Design review of a minibinder against endoribonuclease YbeY

The starting design is a 76-residue minibinder modelled against the endoribonuclease YbeY from Desulforamulus reducens. All structures and binding effects here are computational predictions, and none comes from experiment.

Target sequence: MAVLVNNLQEEISVEENLLKLVESVVKVSLESEGYSPDAEVGLIFVDDNYIRSLNAEYRGIDKATDVLSFALNEGEEMPEEEEAEDLLGDIVISLPTAQRQAAEYGHSFNREVAYLTAHGSLHLLGYDHMTEEDRQVMRQKEEGILERLGINR

Starting design: MRLTAREAFELAREAARVDNLPDFDDEEAILERARRNPDRPTVLARREEPDATTYLVAVPYGPGRFRFYELRIYAR

This is the structural model for those sequences.
Amino acid sequence: MAVLVNNLQEEISVEENLLKLVESVVKVSLESEGYSPDAEVGLIFVDDNYIRSLNAEYRGIDKATDVLSFALNEGEEMPEEEEAEDLLGDIVISLPTAQRQAAEYGHSFNREVAYLTAHGSLHLLGYDHMTEEDRQVMRQKEEGILERLGINR
Amino acid sequence: MRLTAREAFELAREAARVDNLPDFDDEEAILERARRNPDRPTVLARREEPDATTYLVAVPYGPGRFRFYELRIYAR
Repeated sequence: MAVLVNNLQEEISVEENLLKLVESVVKVSLESEGYSPDAEVGLIFVDDNYIRSLNAEYRGIDKATDVLSFALNEGEEMPEEEEAEDLLGDIVISLPTAQRQAAEYGHSFNREVAYLTAHGSLHLLGYDHMTEEDRQVMRQKEEGILERLGINR
Repeated sequence: MRLTAREAFELAREAARVDNLPDFDDEEAILERARRNPDRPTVLARREEPDATTYLVAVPYGPGRFRFYELRIYAR
């Protein structure tokens, strides 16, 4: 299995259907962009304090956020003879923040976590949102991923 | 040698703690830093953006030869 899910928080119950959902989101995200579904992705559920500490430690910003994505990208072309599995990176989601955002946006908790997972997956694949055009591309792809999985408001 | 995600995260964690890293535009400082560490993966530079932080990592694979990786940490 290319998706490794680790739950490091106890505030929000993590049901089996959520785990299956996020695994499907990662796989669809990878497949829609032409990547092997066997590429390695880590998905980590945390609380606000944990993600705040990560944000401070790695970015110097002492604030919680909904998601942190750790994307590892090569700066050079690599030969096809590489034997190691491609390592895309990790997606860290604060489930308490996702729950609050789901309520604020008027959709289910599972829908919010799926959205953040798709968002993080696209970052691992090299998409960003530094310009308005880039933001529109990412949003469109996120919506397409969720629609393919039948995840609507 | 391919860099693993775990190795990349540890390198970035250490770099964030101890070094004043050059910006991506300071090519001479970046090259000097790479040359000082010819035998091991090393974080060479850091770039701050409003919603992302990027680390440049060099992995040596021969005399004077390096593979370069970007570790990007996105918030949101």

The binder's third strand pairs, backbone to backbone, with the target stretch from Val67 to Gly75. Its first helix lies alongside, against target Glu57, Tyr58, Phe70 and Leu72, and its second strand meets target Tyr58 and Arg59. Each round alters the current lead, initially this design, and is compared with it. Every replacement is in the binder.

Round 1. Phenylalanine goes in place of Tyr74, which pairs with the backbone of target Ser69 and rests against target His123 and Asp128. Predicted affinity is essentially unchanged, and tyrosine stays. The new ring keeps the same contacts, suggesting that the hydroxyl adds little.

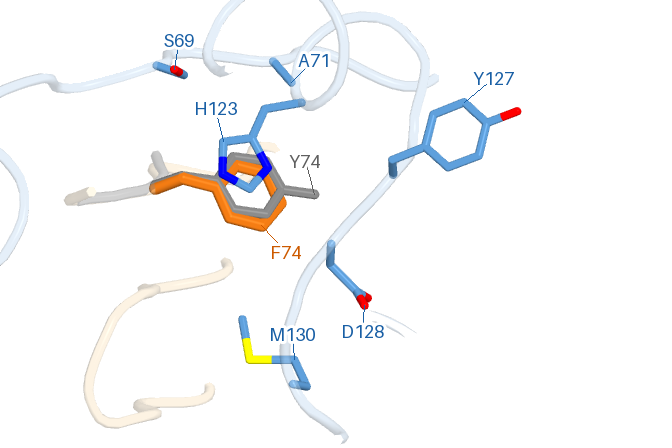
Phenylalanine in place of Tyr74 near target Ser69, His123 and Asp128, with the old side chain gray, the new one orange and target residues blue. Only one of the repeated predictions is pictured each time, with dashes for its possible hydrogen bonds; the description keeps to bonds found in a majority of the models.

Round 2. Leucine replaces Arg2, which forms salt bridges with target Glu74 and Asp86, and glutamate replaces Thr53, which hydrogen-bonds to target Arg59. The variant scores below the current lead. Leu2 only grazes target Glu82, and Glu53 touches the arginine without a hydrogen bond. Either loss of polar contact could be responsible.

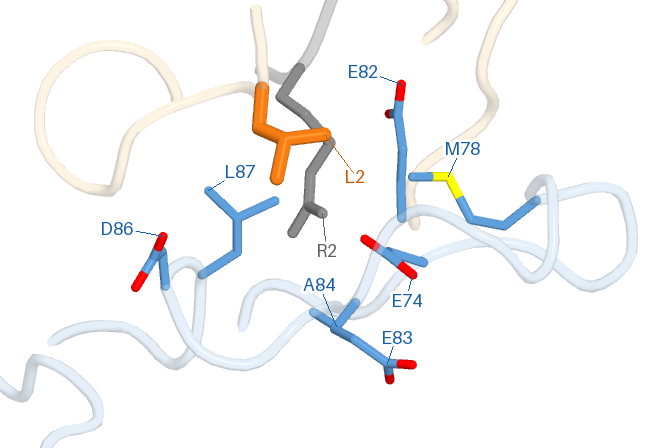
Leucine in place of Arg2, with target Glu74, Glu82 and Asp86.

Round 3. Serine takes the place of Glu49, which lightly touches target Arg59 and Met130. The modelled interface deteriorates. Binder Thr53 loses its hydrogen bond to that arginine, and binder Asp51 comes close to the like-charged target Asp128, so the cost may be indirect.

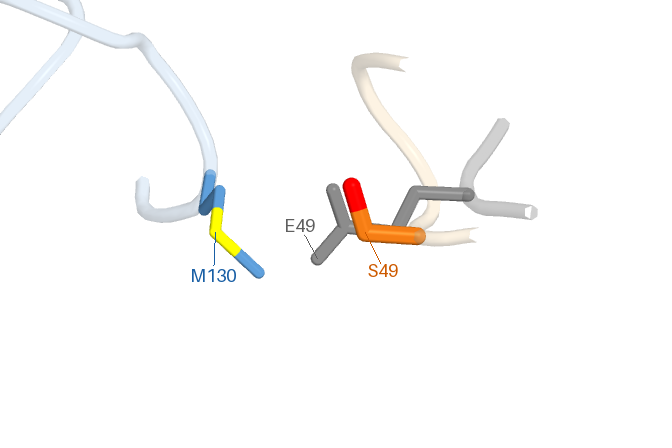
Serine in place of Glu49, with target Met130.

Round 4. Arginine goes in place of Ala12, which sits against target Tyr58. The calculation disfavors it. Arg12 hydrogen-bonds to the tyrosine, but binder Thr53 loses its bond to target Arg59 and binder Arg76 its pairing with target Val67. Accommodating the long side chain probably shifts the binder.

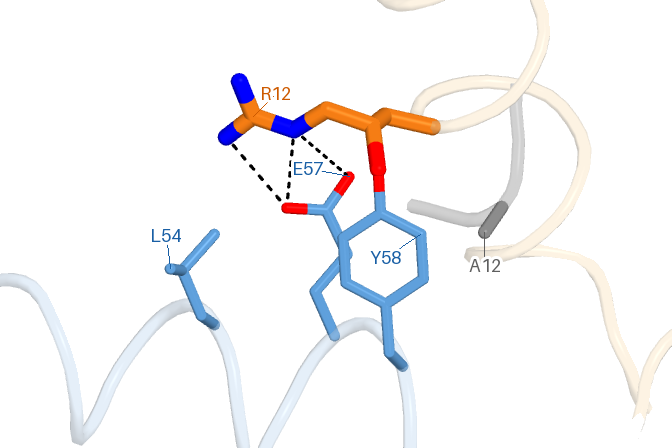
Arginine in place of Ala12 near target Glu57 and Tyr58, with the old binder laid onto the new pose.

Round 5. Glutamine replaces Leu3, which brushes target Leu72; leucine replaces Tyr74, beside target Ser69 and His123; and asparagine replaces Arg76, whose backbone bonds to target Val67, His119 and His123. Predicted affinity decreases sharply. No reliable bound arrangement emerges, so there are no contacts to show which replacement does the damage.

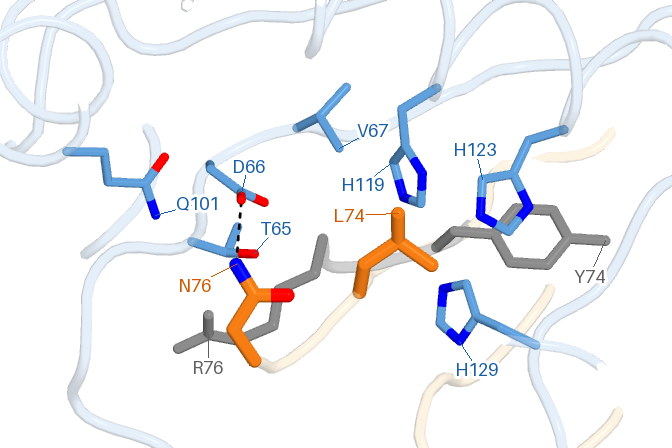
Leucine in place of Tyr74 and asparagine in place of Arg76, with target Val67, His119 and His123.

Round 6. Phenylalanine replaces Ala12, next to target Tyr58; aspartate replaces Arg46, which has no lasting target contact; and leucine replaces Glu49, near target Met130. This is expected to be a weaker binder. Phe12 reaches target Phe70 and Leu49 leans on the methionine, but binder Tyr55 loses its hydrogen bond to the backbone of target Tyr58. Bulk at position 12 is again a suspect, though not isolated.

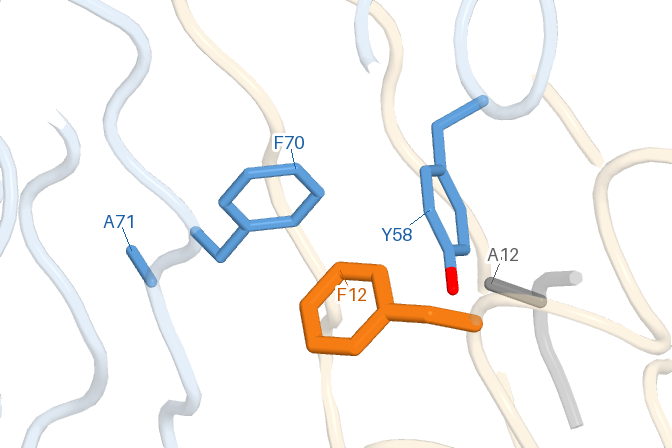
Phenylalanine in place of Ala12, with target Tyr58 and Phe70.

Round 7. Glutamate replaces Arg2, the partner of target Glu74 and Asp86; leucine replaces Ala5, which touches target Leu87; and tyrosine replaces Phe68, paired with target Gly75. Predicted affinity increases, and this becomes the current lead. Glu2 makes no lasting contact and Tyr68 keeps the pairing, while Leu5 settles against target Leu72 and Gly89. Binder Leu71 also meets that target leucine, and binder Arg72 gains a salt bridge to target Asp128. Fuller hydrophobic packing plausibly outweighs the salt bridges lost at position 2.

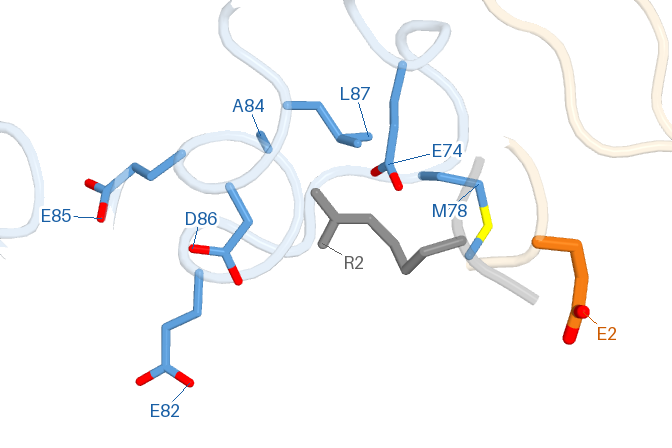
Glutamate in place of Arg2, with target Glu74, Glu85 and Asp86.

Round 8. Asparagine replaces Met1, which grazes target Glu74; phenylalanine replaces Leu5, against target Leu72 and Gly89; and tyrosine replaces Ala75, which contacts target Arg59 and Thr65. The result scores below the current lead. Tyr75 adds contacts with target Tyr58 and Leu68, but Phe5 only skims target Asp90. The ring may fit poorly where leucine sat snugly.

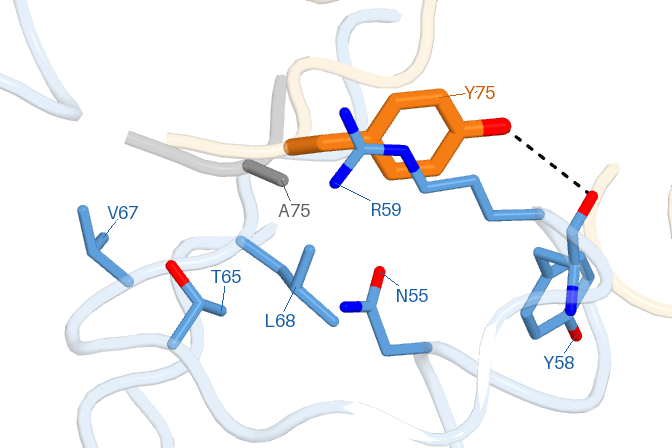
Tyrosine in place of Ala75, with target Tyr58, Arg59 and Leu68.

Round 9. Isoleucine goes in place of Glu70, which pairs with target Asn73. The calculation has no real preference, so glutamate remains. The pairing survives, as one would expect of a contact made through the backbone.

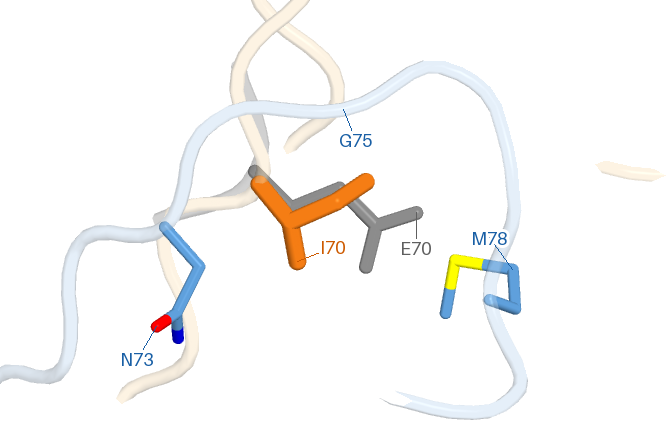
Isoleucine in place of Glu70, with target Asn73, Gly75 and Met78.

Round 10. Proline replaces Ile73, which nestles among target Tyr58, Arg59 and Phe70, and phenylalanine replaces Tyr74, beside target Ser69 and His123. The variant is expected to be a much weaker binder, and the model cannot place it with confidence. Phe74 alone was tolerated earlier, which points to proline. Its constrained backbone and missing amide hydrogen are ill suited to a strand.

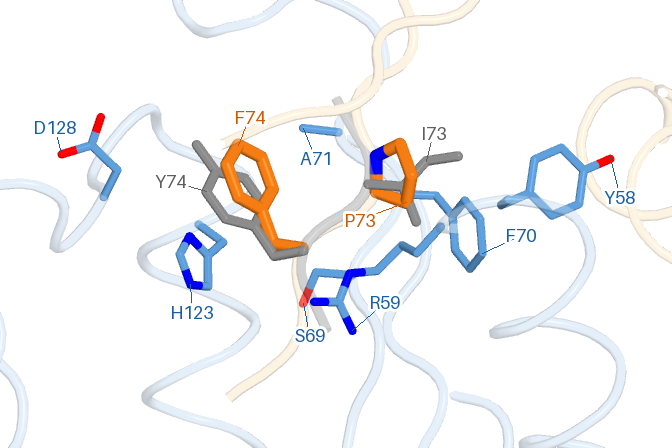
Proline in place of Ile73 and phenylalanine in place of Tyr74, with target Tyr58, Arg59, Ser69 and Phe70.

Round 11. Methionine replaces Phe9, which touches target Tyr58, Phe70 and Asp90, and lysine replaces Arg72, which pairs with target Ala71 and forms a salt bridge with target Asp128. The modelled interface improves greatly, and both are carried forward. Met9 keeps the aromatic neighbors, binder Leu5 picks up target Asp90, and Lys72 keeps the pairing without the salt bridge. Flexible methionine may fit the rings better, but the contacts do not explain so large a gain or divide the credit.

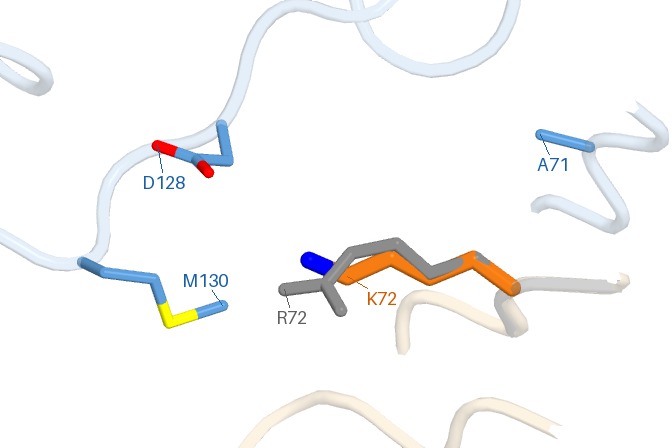
Lysine in place of Arg72, with target Ala71, Asp128 and Met130.

Round 12. Alanine replaces Lys72, paired with target Ala71, and threonine replaces Ile73, among target Tyr58, Arg59 and Phe70. Predicted affinity decreases. Both positions keep their partners, but binder Leu71 loses contact with target Phe70 and Leu72. The smaller side chains may support the hydrophobic cluster less well.

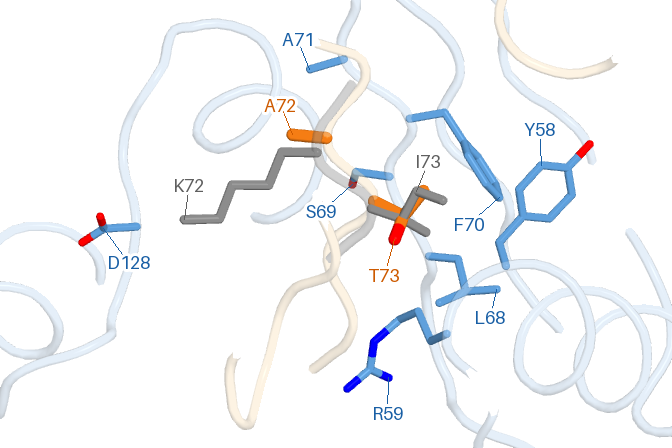
Alanine in place of Lys72 and threonine in place of Ile73, with target Tyr58, Arg59, Phe70 and Ala71.

Round 13. Phenylalanine takes the place of Arg13, which lies against target Tyr58 and forms a salt bridge with target Glu57. It is disfavored by the calculation. The ring still touches the tyrosine but cannot pair with the glutamate, which likely accounts for the drop.

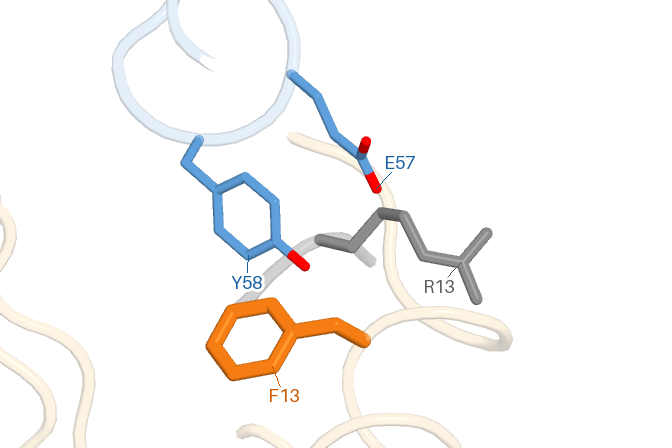
Phenylalanine in place of Arg13, with target Glu57 and Tyr58.

Round 14. Glutamine replaces Arg13, the partner of target Glu57; serine replaces Ala16, which brushes target Glu57 and Tyr58; and glutamate replaces Leu71, against target Phe70 and Leu72. The modelled interface deteriorates. Gln13 lacks the salt bridge, Ser16 has no lasting contact, and Glu71 only skims the hydrophobic patch, an unwelcoming place for a charge. New salt bridges from binder Arg6 to target Glu40 and Asp90 apparently do not compensate.

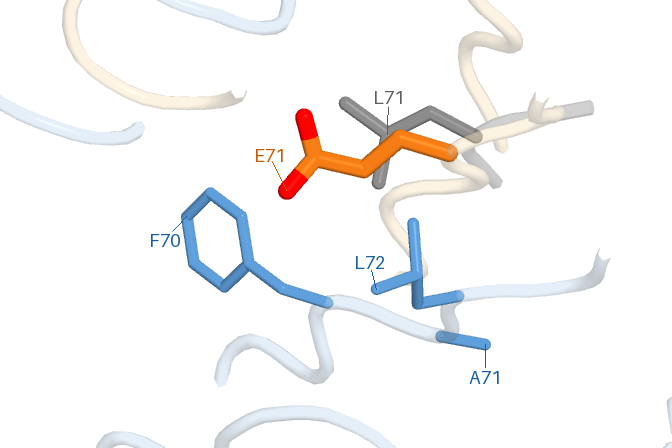
Glutamate in place of Leu71, with target Phe70, Ala71 and Leu72.

Round 15. Phenylalanine replaces Leu3, which grazes target Leu72; glutamine replaces Leu5, against target Leu72, Gly89 and Asp90; and valine replaces Ile73, beside target Tyr58, Arg59 and Phe70. The design scores far below the current lead. Phe3 makes no lasting contact and Val73 keeps the same neighbors. Gln5 hydrogen-bonds to the backbone of target Phe70 but leaves target Leu72. Lost hydrophobic packing at positions 5 and 73 is a plausible cause.

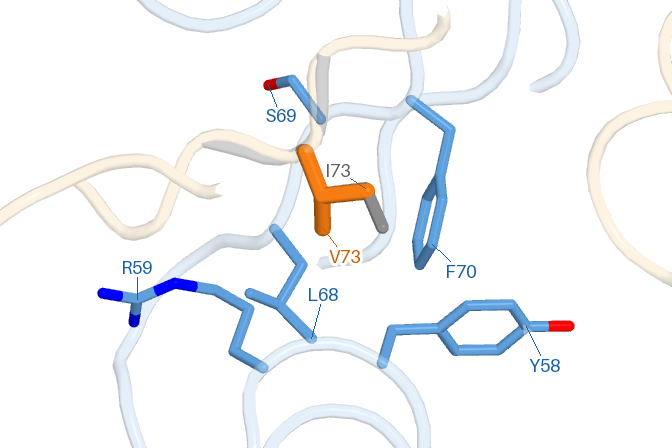
Valine in place of Ile73, with target Tyr58, Arg59 and Phe70.

Round 16. Phenylalanine again goes in place of Tyr74, which touches target Ser69, His123 and Asp128. Predicted affinity holds steady, and tyrosine is kept. The contacts persist, so the hydroxyl looks dispensable in this background too.

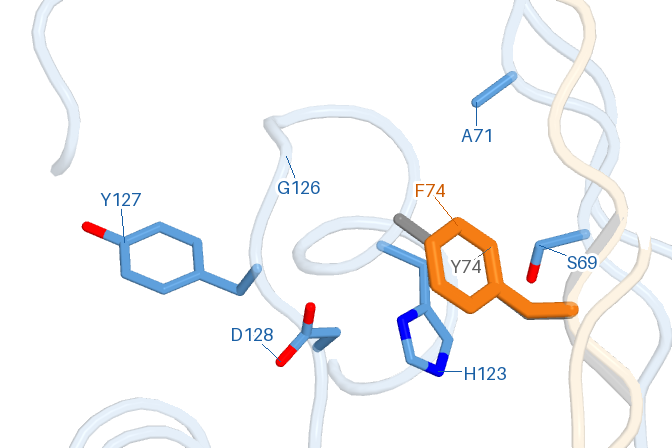
Phenylalanine in place of Tyr74, with target Ser69, His123 and Asp128.

Round 17. Valine replaces Ala12, now only lightly touching target Tyr58; methionine replaces Glu70, paired with target Asn73; and threonine replaces Tyr74, beside target Ser69, His123 and Asp128. The variant scores level with the current lead and is not adopted. Val12 fits closer to the target tyrosine, and Met70 and Thr74 keep their backbone pairing, though Thr74 loses the aspartate. Small gains and losses may cancel.

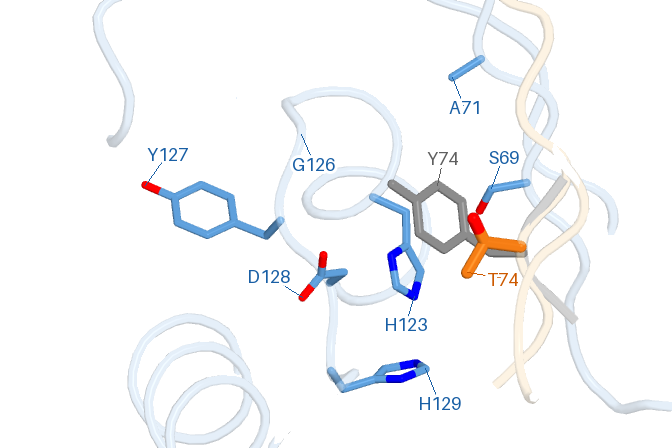
Threonine in place of Tyr74, with target Ser69, His123 and Asp128.

Round 18. Aspartate replaces Glu2, which has no lasting target contact, and threonine replaces Glu49, now resting on target Met130. The modelled interface is no better or worse, and neither is kept. Asp2 stays unengaged and Thr49 still touches the methionine, consistent with little change.

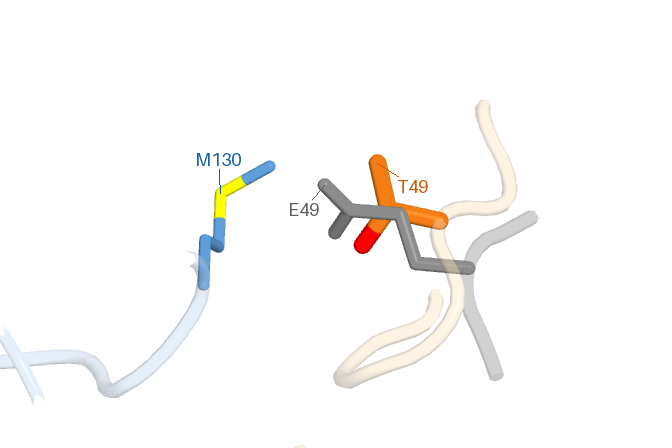
Threonine in place of Glu49, with target Met130.

Round 19. Arginine goes in place of the unengaged Glu2. This is expected to be a stronger binder and becomes the current lead. Arg2 forms a salt bridge with target Asp86 and hydrogen-bonds to the backbone of target Glu85. A positive charge appears to suit this acidic loop, suggesting that round 7 gained despite its glutamate.

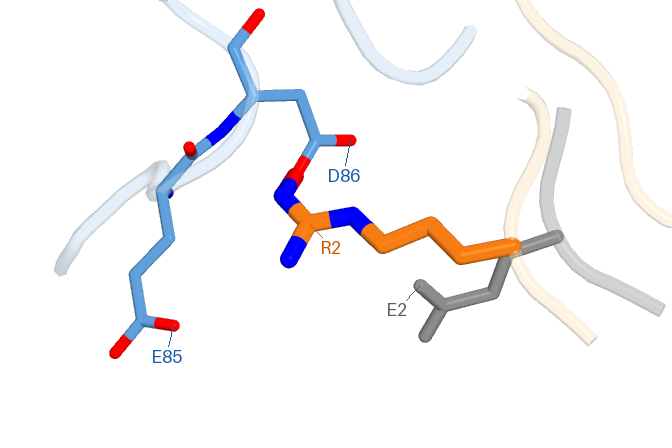
Arginine in place of Glu2, with target Glu85 and Asp86.

The best design overall comes from round 19. It scores far above the start, with a confidently modelled interface, and differs from it by Leu5, Met9, Tyr68 and Lys72.

Final design: MRLTLREAMELAREAARVDNLPDFDDEEAILERARRNPDRPTVLARREEPDATTYLVAVPYGPGRFRYYELKIYAR

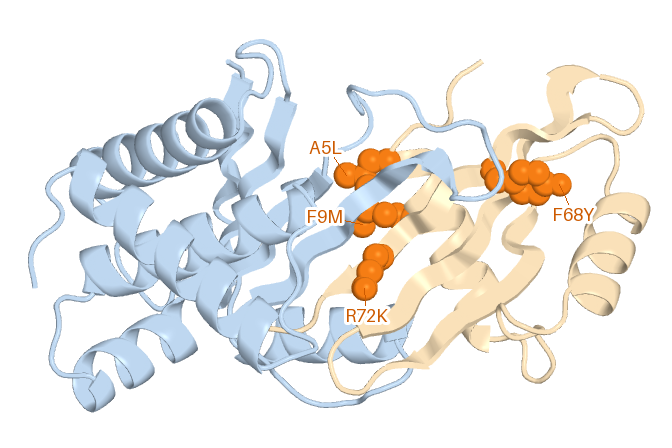
The final complex, with the target pale blue, the binder pale orange and side chains that differ from the start as orange spheres.

The predictions favor an unbroken binder strand paired with target Val67 to Gly75, with hydrophobic side chains covering target Tyr58, Phe70 and Leu72. In the best design these are Leu5, Met9, Leu71 and Ile73, although none was tested alone. Positive charges are favored at the acidic margins, with single replacements supporting binder Arg2 by target Asp86 and binder Arg13 by target Glu57. Binder Lys72 also reaches target Asp128 in the final model, and binder Thr53 hydrogen-bonds to target Arg59.

Binder position 70 tolerates different side chains, and position 74 does not need its hydroxyl. The calculation disfavors serine at 49 and designs carrying proline in the pairing strand, large residues at 12, phenylalanine at 5, or polar residues at 5, 71 or 73.